# A nanobody against the helical face of ParB

The target is ParB from Alphaproteobacteria, a protein involved in chromosome partitioning; the sequence used here may represent a single domain.

Target sequence: MMNEVLVRLDEIYVPVKLRKTLDEAEIEKIAESVMAEEAQRPVQVRQGKGRYVLISGLNQLEAVRALGEDTIQALIVQARRT

Starting nanobody (VHH): QVQLQESGGGLVQAGGSLRLSCTTSGLTSGIRILSWFRQAPGEEREFVGAIRWKSGSTDYADSVKGRFTISRDNAKNTFYLQMNSLKTEDTAVYYCAAFVFLPPSRLPFKLYWGQGTQVTVSS

Backbone model:
């Protein structure tokens, strides 16, 4: 079973490269789902120095932030070595 | 940037009807979703329903489906919550909220809240 944890938004660093995945329509869809109290897909983060680093789920993060939430469900994953 | 004002709350007997209004002002062109929420004393805020700006499609919480209807009057920048067959458990402060697209910013969307209007349903 994957370990989902609540993580504070201010503890998540968003790499600049992920900004190109931003999608307005997806953010709107997620925001509706959150407001309607539907189950949410966790974002993926890795442990960085002092903060988590977002791996995937920028649209989920932006929707949750826009709704004024302080935390988000996250899966902590190992960074891929390259 | 967006202001919301609810009105139309009041005291109504169970089985009755009431229509709430949410008047929007300011930079309203970015509104993408208009939602209604409610909060009874000592309880968490509860989603009531929403209307999408572009399509006009609506979605409702199970507890109000078939009794409540959200609509919009574009000419007046006003959204409505028609509440029929009211029950005592519908007693709450009702809030409208607007999910707004904020062009060229670090935070592309933001939810704005009204101040709320009290609805009291007596038996």
């Amino acid at each position: 079973m994957m370990n989902e944890v609540l993580v504070r938004l201010d503890e998540i660093y968003v790499p600049v490269k992920l900004r190109k995945t931003l999608d307005e329509a997806e953010i709107e869809k997620i925001a509706e789902s959150v407001m309607a109290e539907e189950a949410q897909r966790p974002v993926q983060v890795r442990q960085g120095k002092g903060r988590y680093v977002l791996i995937s789920g920028l649209n989920q993060l932006e929707a949750v932030r826009a709704l004024g939430e302080d935390t988000i469900q996250a899966l902590i994953v190992q960074a891929r070595r390259t | 940037q967006v202001q919301l004002q609810e009105s139309g709350g009041g005291l109504v007997q169970a089985g009755g009807s009431l229509r709430l209004s949410c008047t929007t002002s300011g930079l309203t062109s970015g509104i993408r979703i208009l939602s209604w929420f409610r909060q009874a004393p000592g309880e968490e805020r509860e989603f009531v329903g929403a209307i999408r700006w572009k399509s006009g499609s609506t979605d409702y919480a199970d507890s109000v489906k078939g009794r409540f209807t959200i609509s919009r009057d574009n000419a007046k920048n006003t959204f409505y919550l028609q509440m029929n067959s009211l029950k005592t458990e519908d007693t709450a402060v009702y809030y409208c909220a607007a999910f707004v697209f904020l062009p060229p910013s670090r935070l592309p969307f933001k939810l704005y809240w009204g101040q709320g209007t009290q609805v009291t349903v007596s038996s």

Numbering runs sequentially along each chain and follows no antibody scheme. The site comprises two helical stretches of the target and their adjoining loops. One presents acidic Glu24, Glu28 and Glu32 alongside nonpolar Ile27, Ala31, Met35 and Ala36; the other presents Glu62, Arg65, Ala66 and Leu67.

All structures and effects described here are computed, and none has been measured. Each mutant carries several swaps in the binder and is compared with the template, meaning the best design up to that point.

## CDR3 and the acidic helix

The first mutant changes Ser35 to Gly in CDR1 and Phe109 to Ile in CDR3. Its predicted affinity is far lower, and no reliable complex emerges. Ser35 only grazes the target's Met35, whereas Phe109 lies against the target's Glu24, Ile27 and Glu28. A branched side chain may cover that surface poorly, although glycine could also loosen the binder's fold.

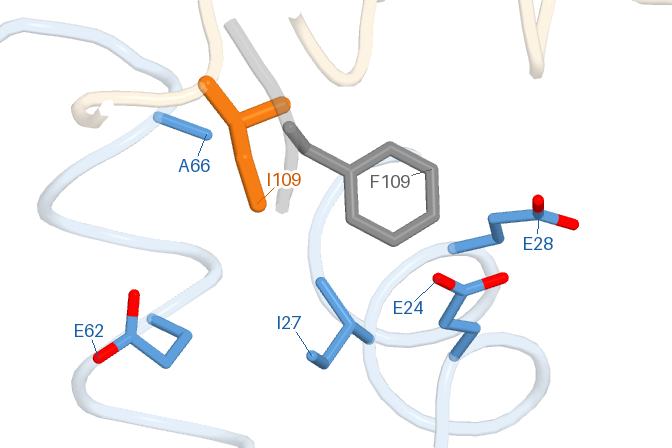
Phe109 to Ile near the target's Glu24, Ile27 and Glu28, with the old side chain gray, the new one orange and target residues blue. Here and below, any dashes link polar atoms that lie close in one sampled model; only those that persist from model to model count as bonds in the text.

Changing Phe101 to Tyr and Leu107 to Gln, both in CDR3, leaves predicted affinity about the same. Tyr101 keeps its contact with the target's Glu24 and adds a hydrogen bond, while Gln107 rests on the target's Arg65 as leucine does. However, the binder's Arg32 loses its salt bridge to Glu24, and its Arg106 approaches the like-charged target Arg19. Gains and losses may cancel, and the starting design remains the template.

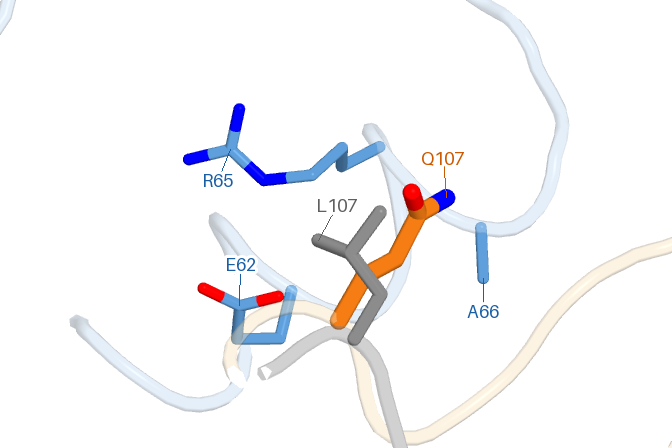
Leu107 to Gln beside the target's Glu62, Arg65 and Ala66.

With Arg32 to Lys in CDR1 and Arg52 to Tyr in CDR2, the binder is much less likely to bind, by the model, which cannot place it with confidence. In the template, Arg32 forms salt bridges with the target's Glu24 and Glu28, and Arg52 with its Glu32. Lysine keeps the charge but lacks arginine's broad hydrogen-bonding group, and tyrosine is neutral, so either swap could weaken the pairing.

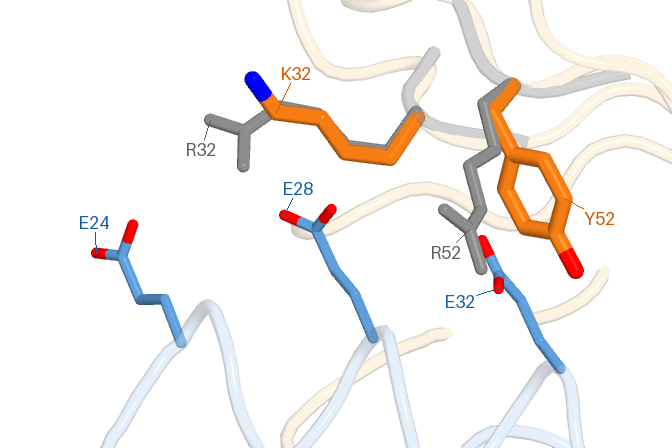
Arg32 to Lys and Arg52 to Tyr, overlaid on the template's pose near the target's Glu24, Glu28 and Glu32.

## CDR3 between the two helices

Phe99 to Trp, combined with Phe109 to His, is strongly disfavored by the calculation. The binder's Phe99 in CDR3 spans both target helices, touching Ile27, Glu28, Ala31, Ala66 and Leu67. Tryptophan may crowd this mostly nonpolar patch, and histidine offers a smaller, more polar ring at 109. Without a dependable pose, neither explanation can be checked.

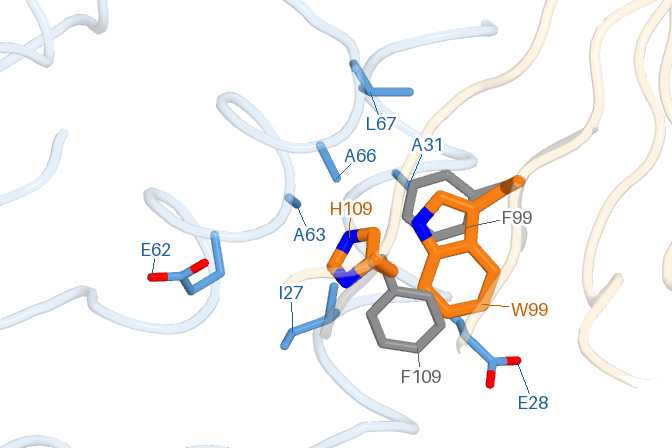
Phe99 to Trp and Phe109 to His, overlaid on the template's pose near the target's Ile27, Ala31, Ala66 and Leu67.

The next mutant, Phe99 to Ala with Pro108 to Asn, is predicted to bind far worse and has no settled placement. Alanine would leave the space between the helices largely empty. Pro108 only skims the target's Ile27 and Glu62, but it may help to shape CDR3.

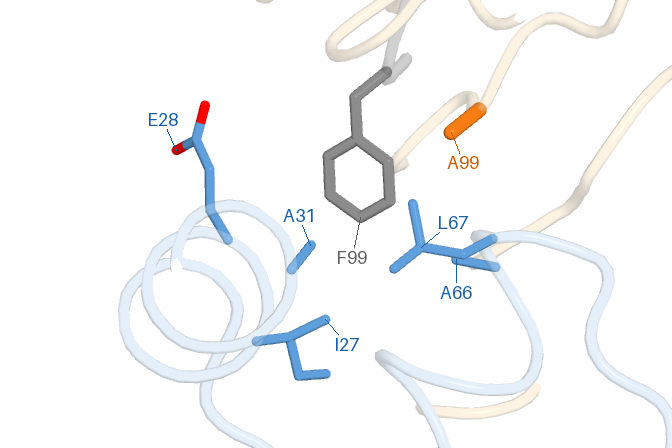
Phe99 to Ala among the target's Ile27, Ala31, Ala66 and Leu67.

For Arg106 to Ser and Phe109 to Tyr, both in CDR3, predicted affinity is higher. Tyr109 retains the ring contacts and adds hydrogen bonds to the target's Glu28 and the backbone of Glu24, while its own backbone bonds to the target's Glu62. The binder's Pro108 also settles against Glu62, though its Arg32 loses the bridge to Glu24. Position 106 is peripheral before and after, so the hydroxyl is the likelier contributor. Both swaps enter the template.

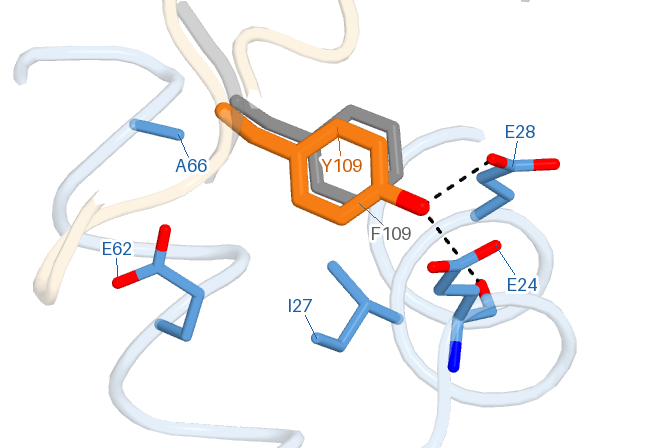
Phe109 to Tyr beside the target's Glu24, Ile27, Glu28 and Glu62.

The calculation heavily disfavors a mutant combining Phe99 to Met, Leu107 to Gln and Leu111 to Phe, and yields no trustworthy complex. Gln107 was tolerated earlier, which points toward the other swaps. Methionine is nonpolar but lacks a flat ring. Leu111, in CDR3, touches the target's Leu67 and makes a backbone-to-backbone hydrogen bond with Ala66, which a bulkier residue might disturb.

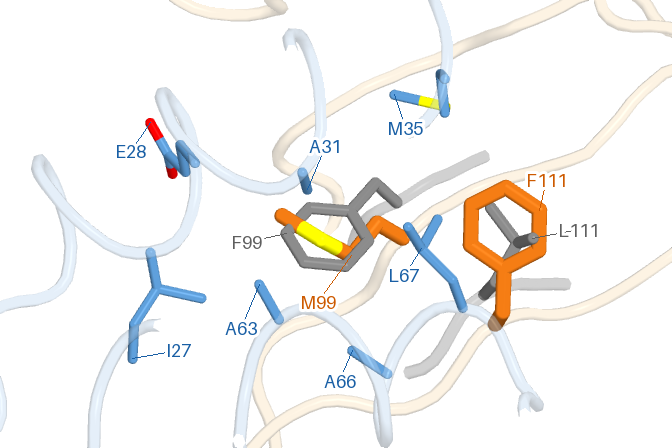
Phe99 to Met and Leu111 to Phe near the target's Ala31, Met35, Ala66 and Leu67.

Swapping Ser106 to Gly and Tyr109 to Phe gives a binder predicted to bind worse. Gly106 loses a faint contact with the target's Arg19. Phe109 still covers the target's Glu24, Ile27 and Glu28, but the tyrosine's hydrogen bonds disappear. The binder's Arg32 regains its bridge to Glu24, apparently without making up the difference.

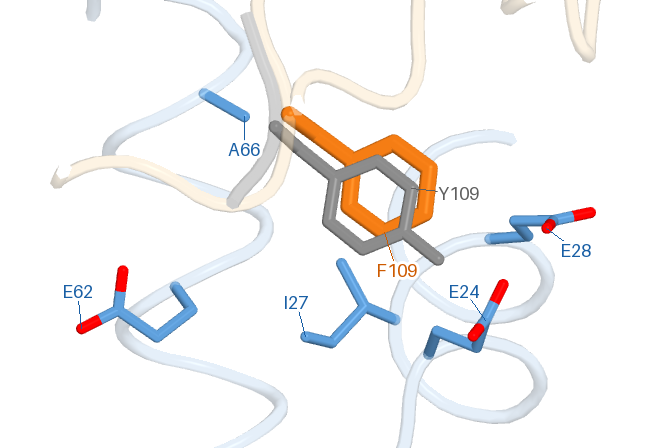
Tyr109 to Phe beside the target's Glu24, Ile27 and Glu28.

A mutant with Phe99 to His, Leu107 to Trp and Lys110 to Phe is far less likely to bind, by the model, and its position is uncertain. Histidine would bring polar atoms into the nonpolar patch. The other swaps add bulk where CDR3 meets the target's Arg65 and brushes Ala66, so the cause cannot be isolated.

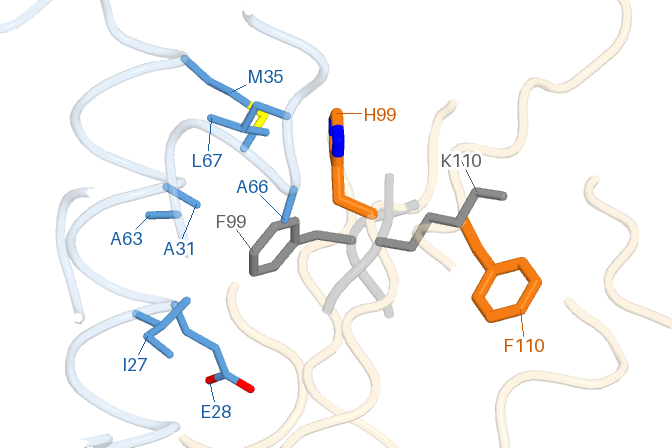
Phe99 to His and Lys110 to Phe near the target's Ile27, Ala31, Ala66 and Leu67.

## The polar borders of the site

Predicted affinity is lower with Arg52 to Met, Ser106 to Lys and Tyr109 to Phe. Met52 still lies against the target's Glu32 but cannot form the salt bridge, Lys106 finds no lasting partner, and Phe109 again forfeits the hydrogen bonds. The complex persists, suggesting that the Arg52 bridge is not required for docking.

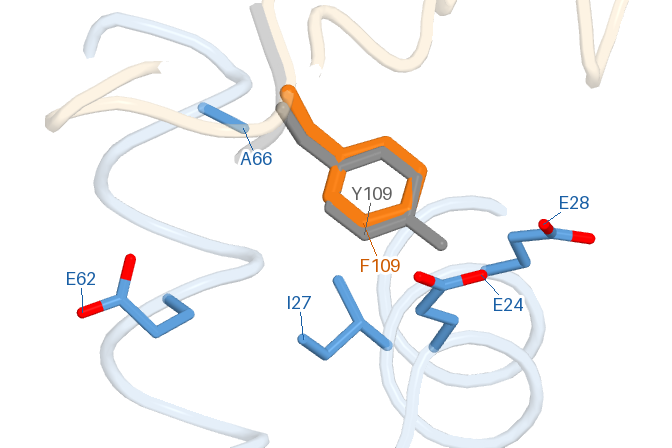
Tyr109 to Phe near the target's Glu24, Glu28 and Glu62.

Pairing Phe99 to Trp with Pro108 to Val makes predicted binding much worse, with no clear docking arrangement. Valine replaces a proline that now rests on the target's Glu62. Tryptophan has given this result with different companion swaps, which strengthens the inference that it fits poorly between the helices.

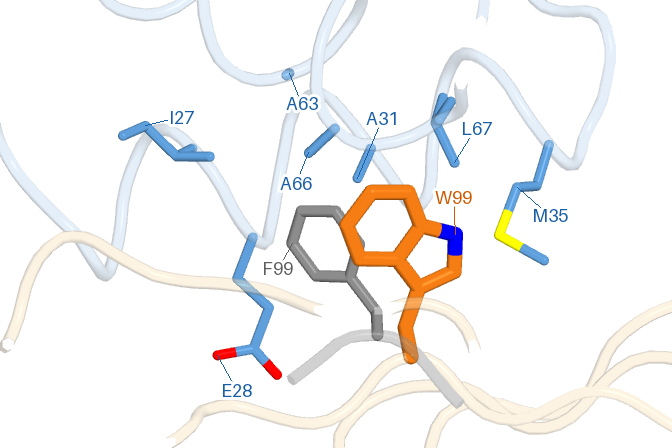
Phe99 to Trp among the target's Ile27, Ala31, Ala66 and Leu67.

Ser29 to Gly in CDR1, together with Phe101 to Arg and Pro108 to Leu, is favored by the calculation. Arg101 keeps the contact with the target's Glu24 and adds a salt bridge, a plausible source of the gain. Position 29 stays clear of the target, Leu108 only brushes its Glu62 and Arg65, and the binder's Leu107 leaves Arg65. Proline is evidently dispensable at 108. All three swaps are carried forward.

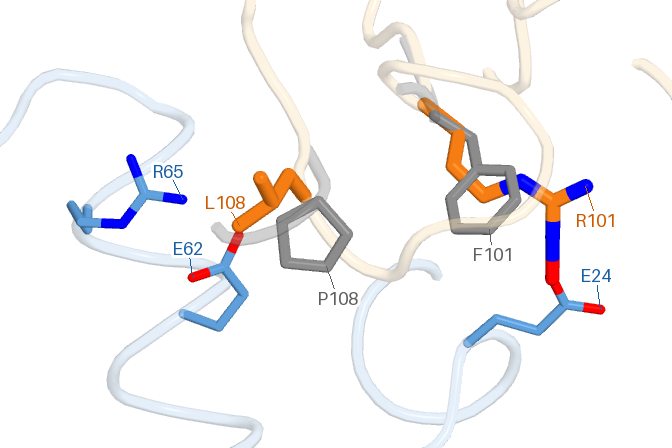
Pro108 to Leu and Phe101 to Arg near the target's Glu24, Glu62 and Arg65.

## The nonpolar patch and its rim

The mutant bearing Phe99 to Tyr and Leu108 to Val has far lower predicted affinity and no convincing pose. A hydroxyl at 99 may be buried without a partner among the target's nonpolar residues. Valine could also alter the loop, although the leucine it replaces has little contact with the target.

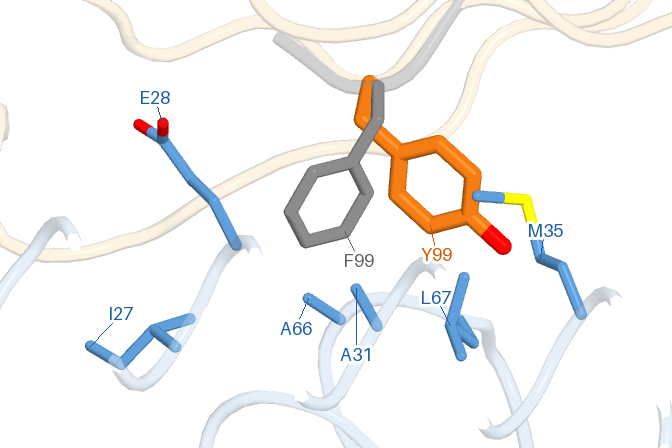
Phe99 to Tyr, overlaid on the template's pose near the target's Ile27, Ala31, Ala66 and Leu67.

Changing Tyr109 to Phe, Lys110 to Ile and Leu111 to Arg is predicted to weaken binding greatly, and the complex is no longer well defined. Earlier mutants with Phe109 still dock, which casts suspicion on the other swaps. Arginine would put a charge against the target's Leu67, while isoleucine changes a position that only grazes its Ala66.

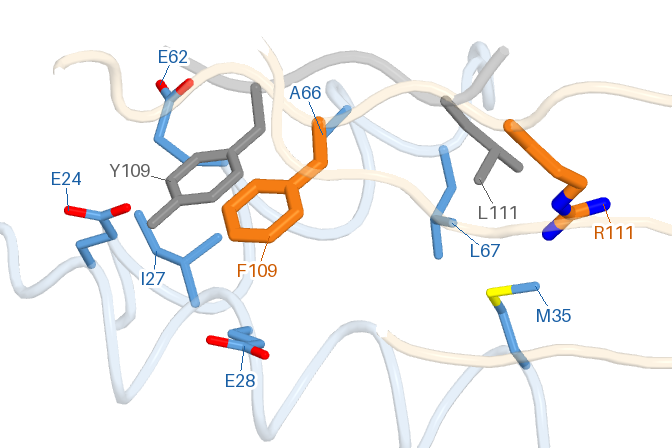
Tyr109 to Phe and Leu111 to Arg near the target's Ile27, Glu28, Ala66 and Leu67.

## Across the three binding loops

With Leu34 to Val in CDR1, Thr58 to Ala in CDR2 and Pro103 to Asp in CDR3, the binder is more likely to bind, by the model. None of these positions touches the target consistently, before or after, so their contacts do not explain the result. Elsewhere, the binder's Leu107 gains contact with the target's Asp23, and its Asp59 is no longer close to the like-charged target Glu38. This mutant becomes the template.

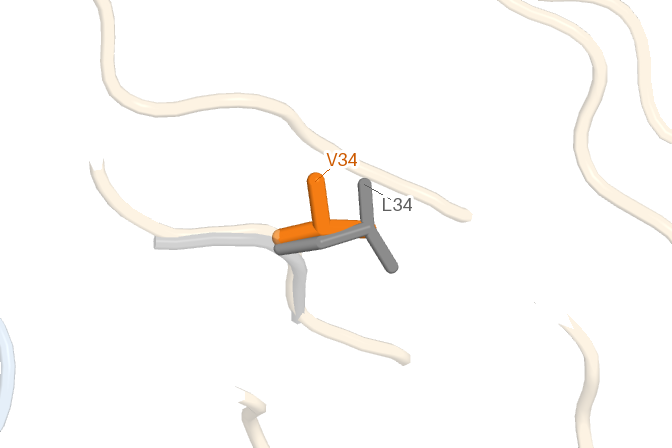
Leu34 to Val, with no target residue near enough to be drawn.

Two CDR2 swaps, Trp53 to Val and Asp59 to Leu, raise predicted affinity. Position 53 makes no sustained contact in either form. In the template, Asp59 sits near the target's Glu32, bringing negative charges together, whereas Leu59 lies against that glutamate without repulsion. This relief probably contributes, and both swaps are retained.

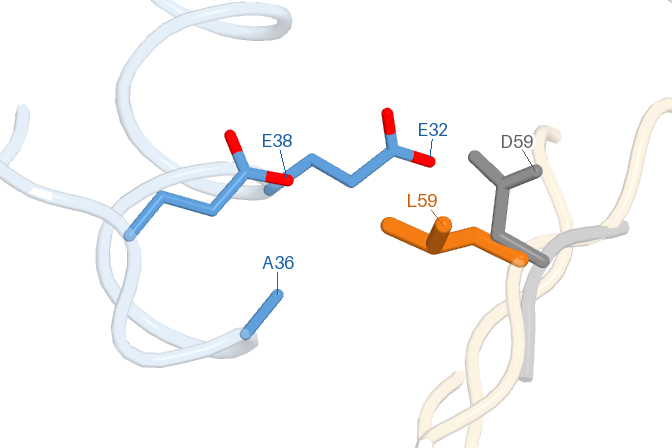
Asp59 to Leu near the target's Glu32, Ala36 and Glu38.

Lys54 to Glu in CDR2, made alongside Phe99 to Pro, is sharply disfavored by the calculation, which finds no credible pose. Lys54 has no regular target partner, though reversing its charge may matter near an acidic surface. Proline removes the ring spanning the helices and constrains the CDR3 backbone.

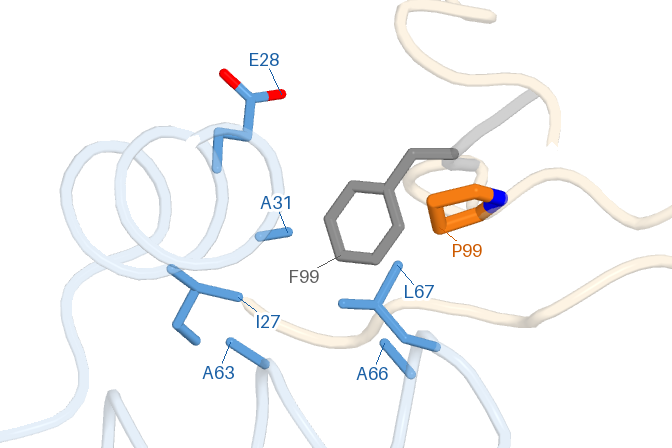
Phe99 to Pro among the target's Ile27, Ala31, Ala66 and Leu67.

The combination of Arg101 to Tyr and Tyr109 to Phe is predicted to bind worse. Tyr101 touches the target's Glu24 but cannot replace the salt bridge. Phe109 keeps the ring contacts yet loses the hydrogen bond to the target's Glu28 and the backbone bonds to its Glu62 and Arg65. Shape alone seems to serve this acidic edge less well.

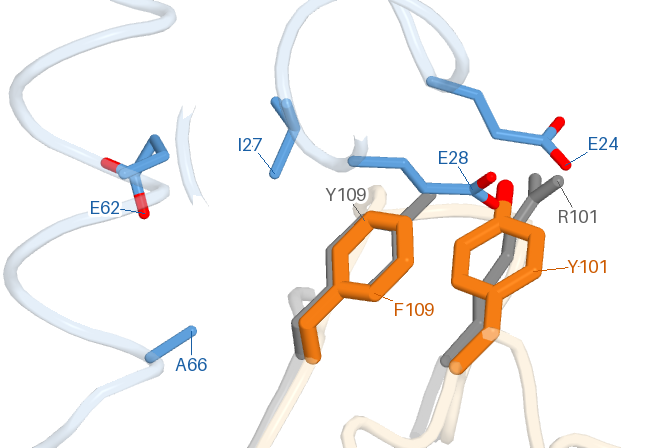
Tyr109 to Phe and Arg101 to Tyr near the target's Glu24, Ile27, Glu28 and Glu62.

## What the target asks of a binder

The best design is the template established by Trp53 to Val and Asp59 to Leu. It also carries Gly29, Val34, Ala58, Arg101, Asp103, Ser106, Leu108 and Tyr109. Its predicted affinity is far higher than that of the starting nanobody, and its interface is modelled with confidence.

Final sequence: QVQLQESGGGLVQAGGSLRLSCTTSGLTGGIRIVSWFRQAPGEEREFVGAIRVKSGSALYADSVKGRFTISRDNAKNTFYLQMNSLKTEDTAVYYCAAFVRLDPSSLLYKLYWGQGTQVTVSS

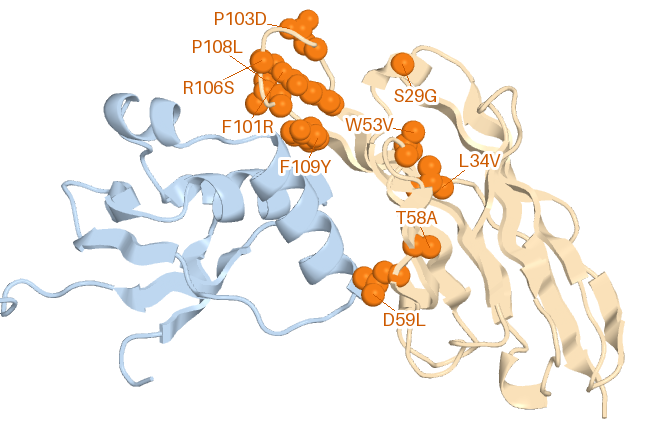
The final complex, with the target pale blue, the binder pale orange and side chains that differ from the start shown as orange spheres.

The predictions favor a nonpolar center bordered by partners for the target's glutamates. The binder's Phe99 spans the target's Ile27, Ala31, Ala66 and Leu67, with Leu111 beside it against Leu67 and bonded to the Ala66 backbone. The binder's Ile33 and framework Phe37 and Phe47, never varied here, cover the target's Met35, while Leu107 rests along the target's Leu22, Asp23 and Glu24.

Around this center, the favored designs place arginine at 32, 52 and 101 to pair with the target's Glu24, Glu28 and Glu32. They have tyrosine at 109, which both covers Ile27 and hydrogen-bonds to Glu28, and uncharged leucine at 59 beside Glu32.

The predictions argue against replacing Phe99, since every mutant that does so loses its defined pose. They also disfavor losing the ring or hydroxyl at 109, putting bulk or charge at 111, removing the interface arginines, and placing an acid beside the target's glutamates. Because no swap was made alone, these preferences remain inferences from combined changes.